Reshaping a nanobody against thioredoxin

A tryptophan sits just ahead of the active-site cysteine pair in this thioredoxin from an Alphaproteobacteria bacterium, offering a broad aromatic face to a partner. The binder is a nanobody, with three variable loops, CDR1 to CDR3, on a supporting framework.

Target sequence: MKVINDGEFAAEIQNSDVPVLVDFFAEWCSPCRQLTPVLEEVSNELGGKLKVVKMNIDDSPETPTNFGVRGIPTLIMFKNGEAVATHTGAMTKSKLTAWLNEQLD

Starting nanobody: QVQLVESGGGLVQAGGSLRLSCAASGFTFEVWRMEWYRQAPGKEREGLAGIDNDGHGTRYADSVKGRFTISRDNAKNTVYLQMNSLKPEDTAVYYCNVYVYADPDLYLIYWGQGTQVTVSA

Predicted complex (target, then binder):
């Protein structure tokens, strides 16, 4: 999955023909590391229906602050450049899949 | 209840130094990573420095690397930011924060109220 920074964020959200899921993480965050393989698996299963990117909050603190990220990991889904759903905390694959299906519906 | 209280801000001349303190309470201070951020008027909040629980792992933003030093005193539940070679561009409200492991799935972020630093030419 692509790691983007504060400077890349607007373009990645605006230039996508599909919803964009942003995973806010840090290298020292154990539940963030546990979520990564779950995200990869679900992203592959969804094919081109969803674009998944990651943002490191230590390297790119502007965007998580602007969107009110209060904990990590946090997932925010963007549709047409707008934040439409937020989930805070890691999830199992089944919970992540259910949550995403609710948003992509 | 987690509380973070910053102090040590004030007015200083360019080229001068200040030491900020962040007094922590309401959690087991010595087990958590601490960070410093700042927000200048009309600008977005910027991360400056972080320090691991034992004081050995530190990280600095490029804009302050070599001028600012983060440290902690776990006996006093306090994290410090030593700011040297201050520039007018360093004028901002300075915040400390902590990421507290809430459960296996989540780190929560807590902020202090901030302390003003003003650097005059």
């Amino acid at each position: 999955m692509k790691v983007i920074n504060d400077g890349e964020f607007a373009a990645e959200i605006q230039n996508s023909d599909v919803p964009v899921l942003v995973d806010f993480f840090a290298e020292w965050c154990s539940p963030c590391r546990q979520l990564t393989p779950v995200l990869e698996e679900v992203s592959n299963e969804l094919g081109g229906k969803l674009k998944v990117v990651k943002m490191n909050i230590d390297d790119s603190p502007e965007t998580p602050t602007n969107f009110g990220v209060r904990g990590i990991p946090t997932l925010i889904m963007f549709k047409n450049g707008e934040a439409v759903a937020t989930h805070t905390g890691a999830m199992t694959k089944s919970k992540l899949t259910a949550w995403l299906n609710e948003q992509l519906d | 209840q987690v509380q973070l209280v910053e102090s040590g801000g004030g007015l200083v001349q360019a080229g001068g130094s200040l030491r900020l303190s962040c007094a922590a309470s309401g959690f087991t201070f010595e087990v958590w990573r601490m960070e410093w951020y700042r927000q200048a008027p009309g600008k977005e909040r910027e991360g400056l420095a972080g320090i691991d629980n034992d004081g050995h792992g530190t990280r600095y933003a490029d804009s302050v690397k070599g001028r600012f030093t983060i440290s902690r005193d776990n006996a006093k539940n306090t994290v410090y930011l030593q700011m040297n070679s201050l520039k007018p561009e360093d004028t901002a409200v300075y915040y400390c924060n902590v990421y507290v492991y809430a459960d296996p799935d989540l780190y929560l972020i807590y902020w202090g109220q901030g302390t003003q630093v003003t650097v005059s030419a």

Residues are numbered sequentially along each chain, not by an antibody scheme. All structures here are computed, and the effect of each swap is inferred from the modelled interface rather than measured. Each trial changes the working design, meaning the best so far. At first this is the starting nanobody, which has no reliably modelled position on the target.

How does the variant with D52N in CDR2 and I109Y in CDR3 compare with the working design in affinity?

Prediction: It falls short. The swaps remove a negative charge and add an aromatic ring, but the nanobody remains without a dependable placement, so contacts cannot explain the drop.

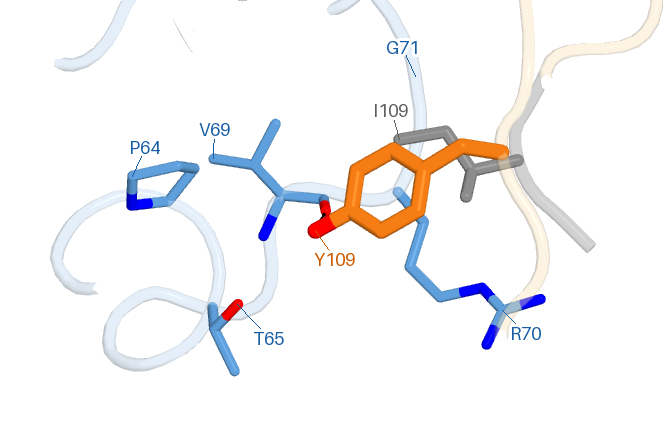
Binder swap I109Y with target P64, T65 and V69 to G71, showing the old side chain in gray, the new in orange and the target's residues in blue. Throughout, dashed lines are the polar contacts of just the one model drawn; the text follows the consensus of the predictions, so the two can differ.

Is complex formation favoured or disfavoured by P104I and D105E in CDR3?

Prediction: Disfavoured. Losing proline should loosen the loop, while glutamate keeps the charge on a longer arm. Neither version docks convincingly, leaving the cause open.

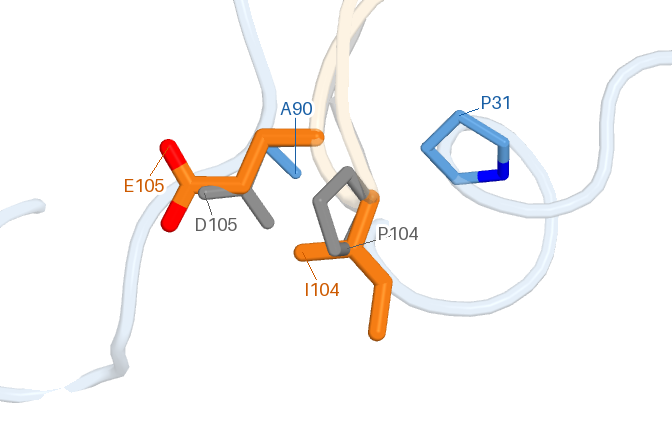
P104I and D105E, with target P31 and A90.

Will L108F and I109M let the binder engage the target more strongly?

Prediction: No, less strongly. These CDR3 neighbours stay hydrophobic while changing shape, and no trustworthy interface emerges.

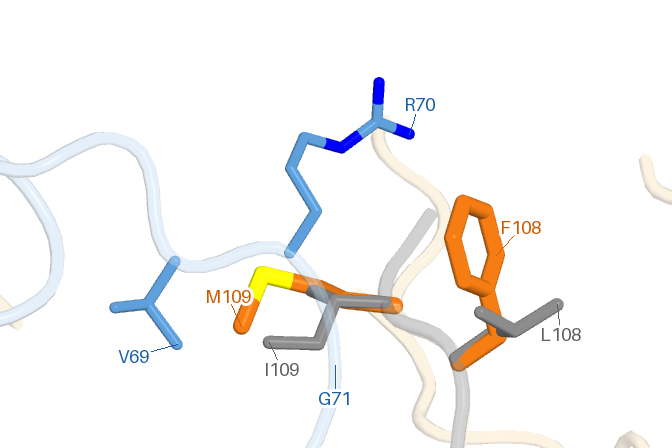
L108F and I109M, with target V69, R70 and G71.

Would one expect Y99F, D105G and I109D, all in CDR3, to weaken binding?

Prediction: Yes, weaker binding is expected. The loop loses a hydroxyl, gains a flexible glycine and has an acid moved to formerly hydrophobic position 109. With the placement still uncertain, no single swap can be blamed.

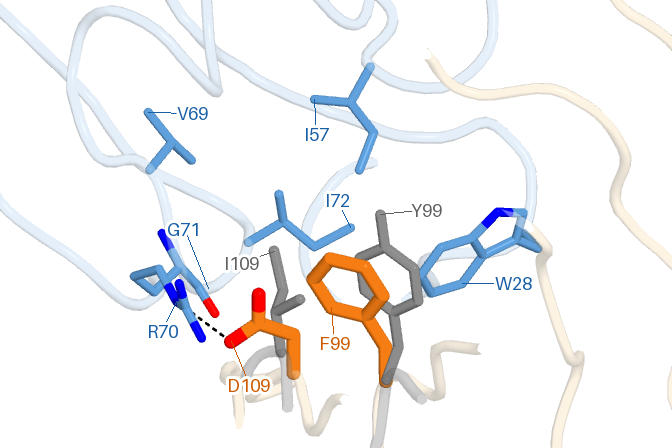
Y99F and I109D, with target W28, I57 and V69 to I72.

How does the Y101F and L106I variant compare in affinity?

Prediction: It trails the working design. These conservative CDR3 swaps remove a hydroxyl and shift a side-chain branch, without settling the nanobody on the target.

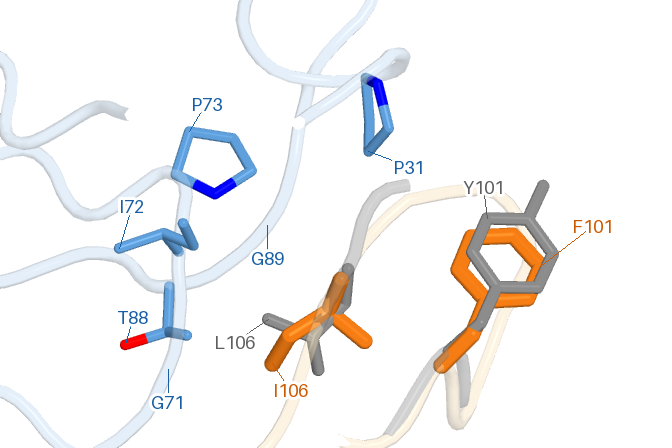
Y101F and L106I, with target P31, G71 to P73, T88 and G89.

Do D105M and I109F favour or disfavour the complex?

Prediction: They disfavour it. CDR3 becomes greasier, but the added hydrophobic surface does not produce a credible binding arrangement.

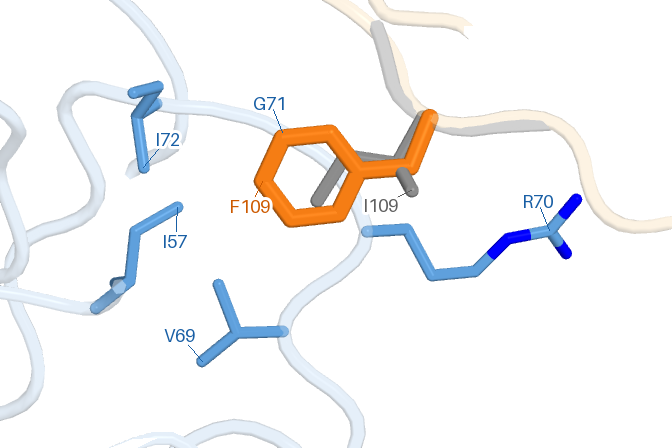
I109F, with target I57 and V69 to I72.

Will Y99L and L106Y strengthen the binder's hold?

Prediction: No, they weaken it. An aromatic and an aliphatic side chain trade places within CDR3, and again there are no reliable contacts to interpret. The starting nanobody remains the working design.

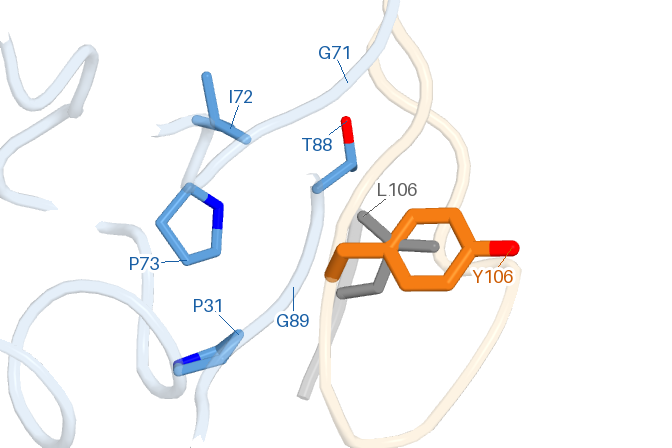
L106Y, with target P31, G71 to P73, T88 and G89.

Would one anticipate poorer binding with F29Y in CDR1 plus Y101P and I109Y in CDR3?

Prediction: No, far better binding is anticipated, and this becomes the working design. A well-defined complex appears. Binder Y109 lies against target I57, V69, R70 and G71, hydrogen bonds to the backbone of V69, and pairs its own backbone with that of R70. Tyrosine suits such a patch, offering a ring for the nonpolar surface and a hydroxyl for exposed backbone.

Binder Y29 and P101 make no lasting target contact, though proline may stiffen CDR3 in a useful shape. Since I109Y also appeared in the losing variant with D52N, the credit belongs to the combination.

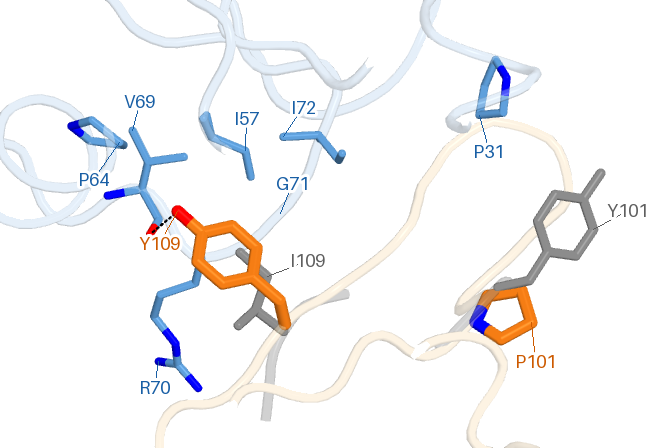
I109Y and Y101P, with target P31, I57, P64 and V69 to I72.

How does affinity with Y99L and L108I compare with that of the new working design?

Prediction: It is lower. Binder Y99 rests on target W28 and I57, whereas leucine keeps W28 and exchanges I57 for I72. Position 108 only grazes target R70 and G71 with either side chain.

Elsewhere, binder W32 leaves target W28, and binder Y37 loses its hydrogen bond to target D58. Binder R33 gains a salt bridge with D58 and binder R45 meets target T65, while one close pairing of acids (binder E44, target D6) gives way to another (binder E46, target E62). The smaller residue at 99 may let the interface shift, and the new contacts apparently do not compensate.

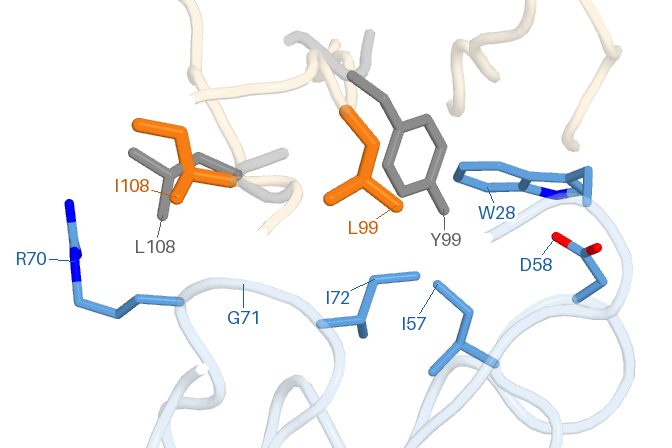
Y99L and L108I, with target W28, I57, D58 and R70 to I72.

Is complex formation helped or hindered by Y107I and Y109M in CDR3?

Prediction: Hindered. Isoleucine at 107 preserves the tyrosine's contacts with target W28 and P31 and its backbone hydrogen bond to I72, and adds C29. Methionine at 109 holds only target R70, losing I57, G71 and V69, including the hydrogen bond to V69. That makes 109 the likelier source of the loss, although the swaps are not tested separately.

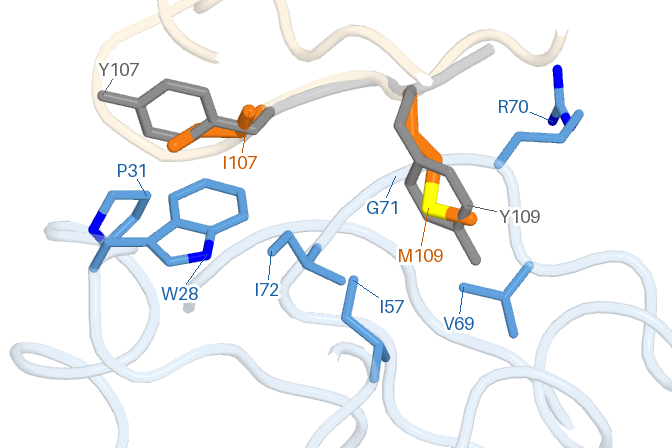
Y107I and Y109M, with target W28, P31, I57 and V69 to I72.

Will D52N and D105G let the binder engage more strongly?

Prediction: Yes, more strongly, and both are carried forward. Binder D52 has no persistent contact, while N52 just brushes target W28. Glycine at 105 gives up the aspartate's packing against target A90 but keeps the backbone hydrogen bond to it.

Shedding two negative charges may help beside a site bearing target D58, D59 and E62, though these small contact changes do not establish a cause. Each swap appeared earlier in a losing variant, so its value may depend on the surrounding sequence.

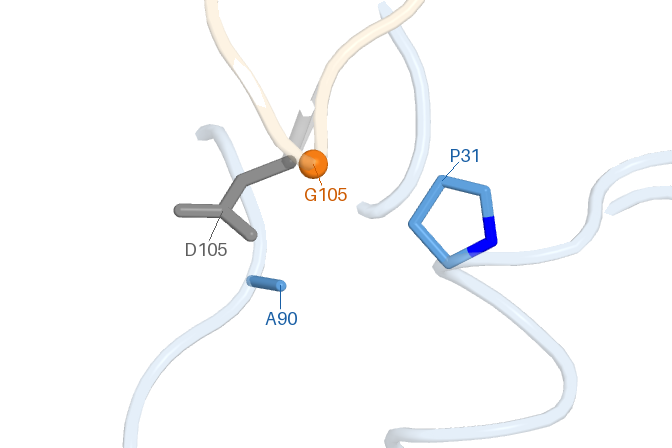
D105G, with target P31 and A90.

Would one expect G105L and Y107K to bind less well than the working design?

Prediction: Yes, far less well, and the nanobody no longer has a dependable position. Binder G105 had bonded to the backbone of target A90, and binder Y107 had covered target W28 and P31 while bonding to I72. Lysine plausibly suits that nonpolar patch poorly, and leucine may restrict the loop, but their effects cannot be separated.

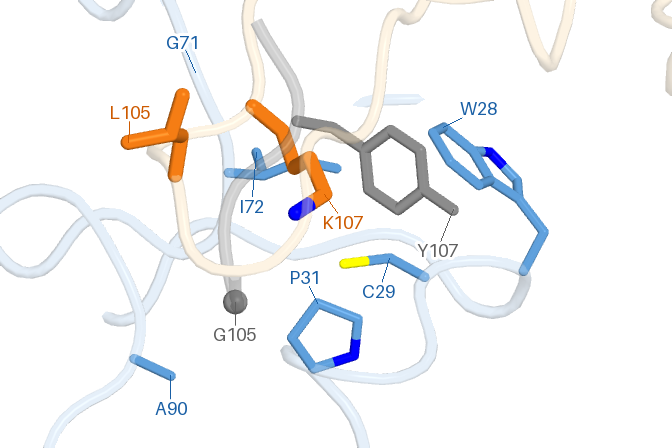
G105L and Y107K laid onto the earlier design's pose, with target W28, C29, P31, G71, I72 and A90.

Where does the variant with N52T, L106W and Y107F stand in affinity?

Prediction: Far below the working design, with no reliable docking. Binder L106 had fitted against target G71, T88 and G89, where tryptophan may be too bulky. Binder Y107 also loses its hydroxyl, and the light touch of N52 on target W28 may be disturbed, so the cause stays uncertain.

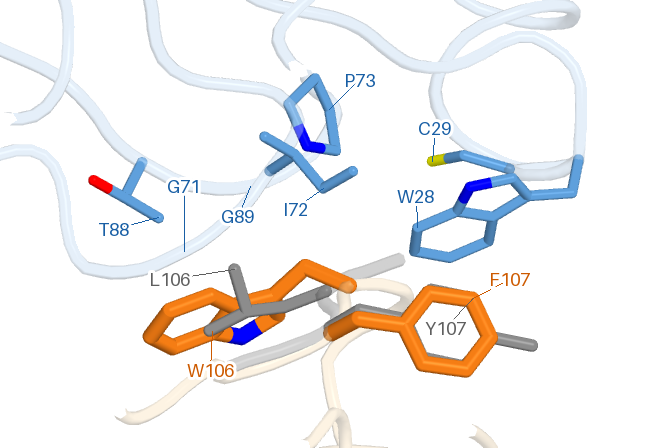
L106W and Y107F, with target W28, C29, G71 to P73, T88 and G89.

Is the complex favoured or disfavoured by I51V in CDR2 and D103S in CDR3?

Prediction: Favoured, and both join the working design. Neither position touches the target consistently before or after, so contacts do not explain the gain. A subtle change in loop shape or the removal of another acid could contribute.

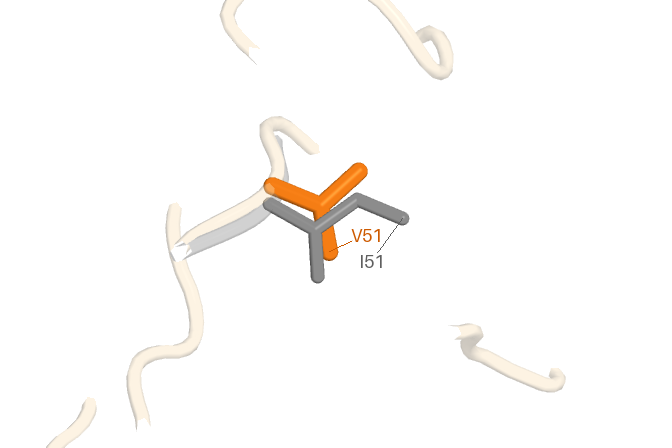
I51V, with no target residue near enough to be drawn.

Will Y99W and G105V tighten the binder's grip?

Prediction: No, they loosen it greatly. Tryptophan keeps the contacts Y99 now makes with target W28, I57 and I72 and adds G71. Valine keeps the backbone bond to target A90 and adds packing there.

In the framework, however, binder Y37 leaves target P61 and binder R45 loses a backbone-mediated hydrogen bond to target E62, although binder E44 also parts from the like-charged target D6. Extra bulk in CDR3 may tilt the nanobody, gaining local contacts at the expense of distant ones.

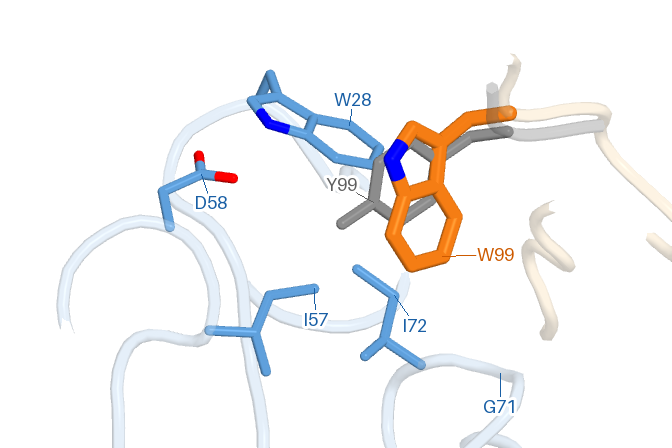
Y99W, with target W28, I57, D58, G71 and I72.

Would one anticipate weaker binding from N52G, L106P and Y107W?

Prediction: Yes, much weaker, and the defined placement is lost. Glycine removes the side chain that brushed target W28. Proline replaces the leucine lying on target G71, T88 and G89, and may distort the backbone between the hydrogen bonds to A90 and I72. Tryptophan may crowd target W28, C29 and P31, where binder Y107 sat. Any of these could contribute.

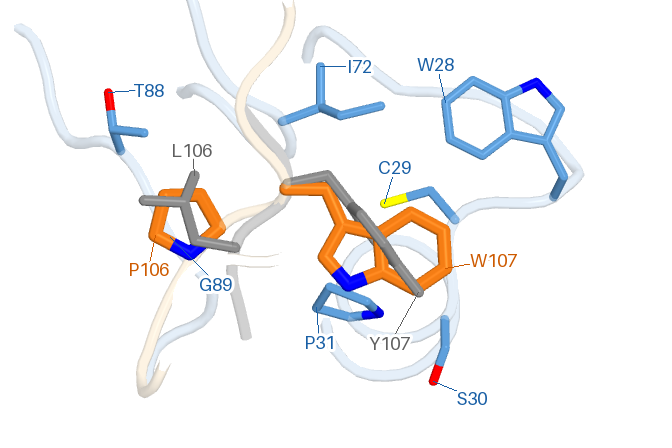
L106P and Y107W, with target W28 to P31, I72, T88 and G89.

The best design overall carries F29Y, I51V, D52N, Y101P, D103S, D105G and I109Y. It has a confidently modelled interface and is predicted to bind far better than the starting nanobody.

Final nanobody: QVQLVESGGGLVQAGGSLRLSCAASGFTYEVWRMEWYRQAPGKEREGLAGVNNDGHGTRYADSVKGRFTISRDNAKNTVYLQMNSLKPEDTAVYYCNVYVPASPGLYLYYWGQGTQVTVSA

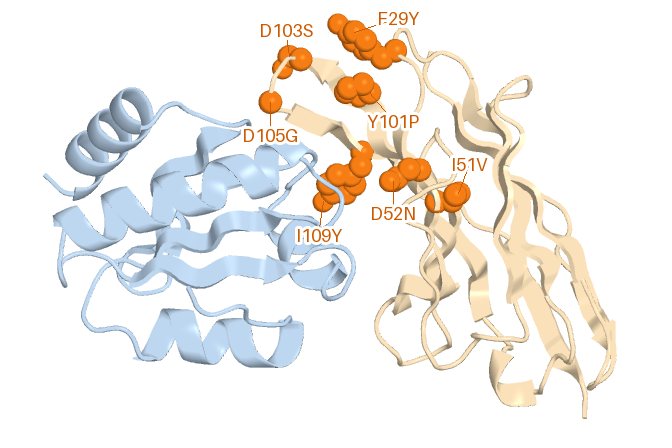
The whole final complex, with the target pale blue, the binder pale orange and side chains that differ from the start as orange spheres.

What does this target want from a binder? The predictions favour a CDR3 that hydrogen bonds backbone to backbone, from binder 105, 107 and 109 to target A90, I72 and R70 respectively. They favour tyrosine at 109 over target I57 and V69 to G71, tyrosine at 107 over W28, C29 and P31, and tyrosine at 99 over W28, I57 and I72. Between these rings, a moderate aliphatic leucine suits 106 and glycine suits 105.

Binder W32 and R33 complete the cover of target W28. Binder Y37 hydrogen bonds to target D58 and rests on P61, binder R45 bonds with E62, and binder R59 forms a salt bridge with D59. Binder E35 and E44 remain close to the target acids D58 and D6, possible repulsions that no swap here tests.

With the caution that every swap came in company, the predictions favour neutral residues at 52 and 103, and weigh against added bulk at 99, 105 and 106, a charge at 107, proline at 106, and giving up the tyrosine at 109.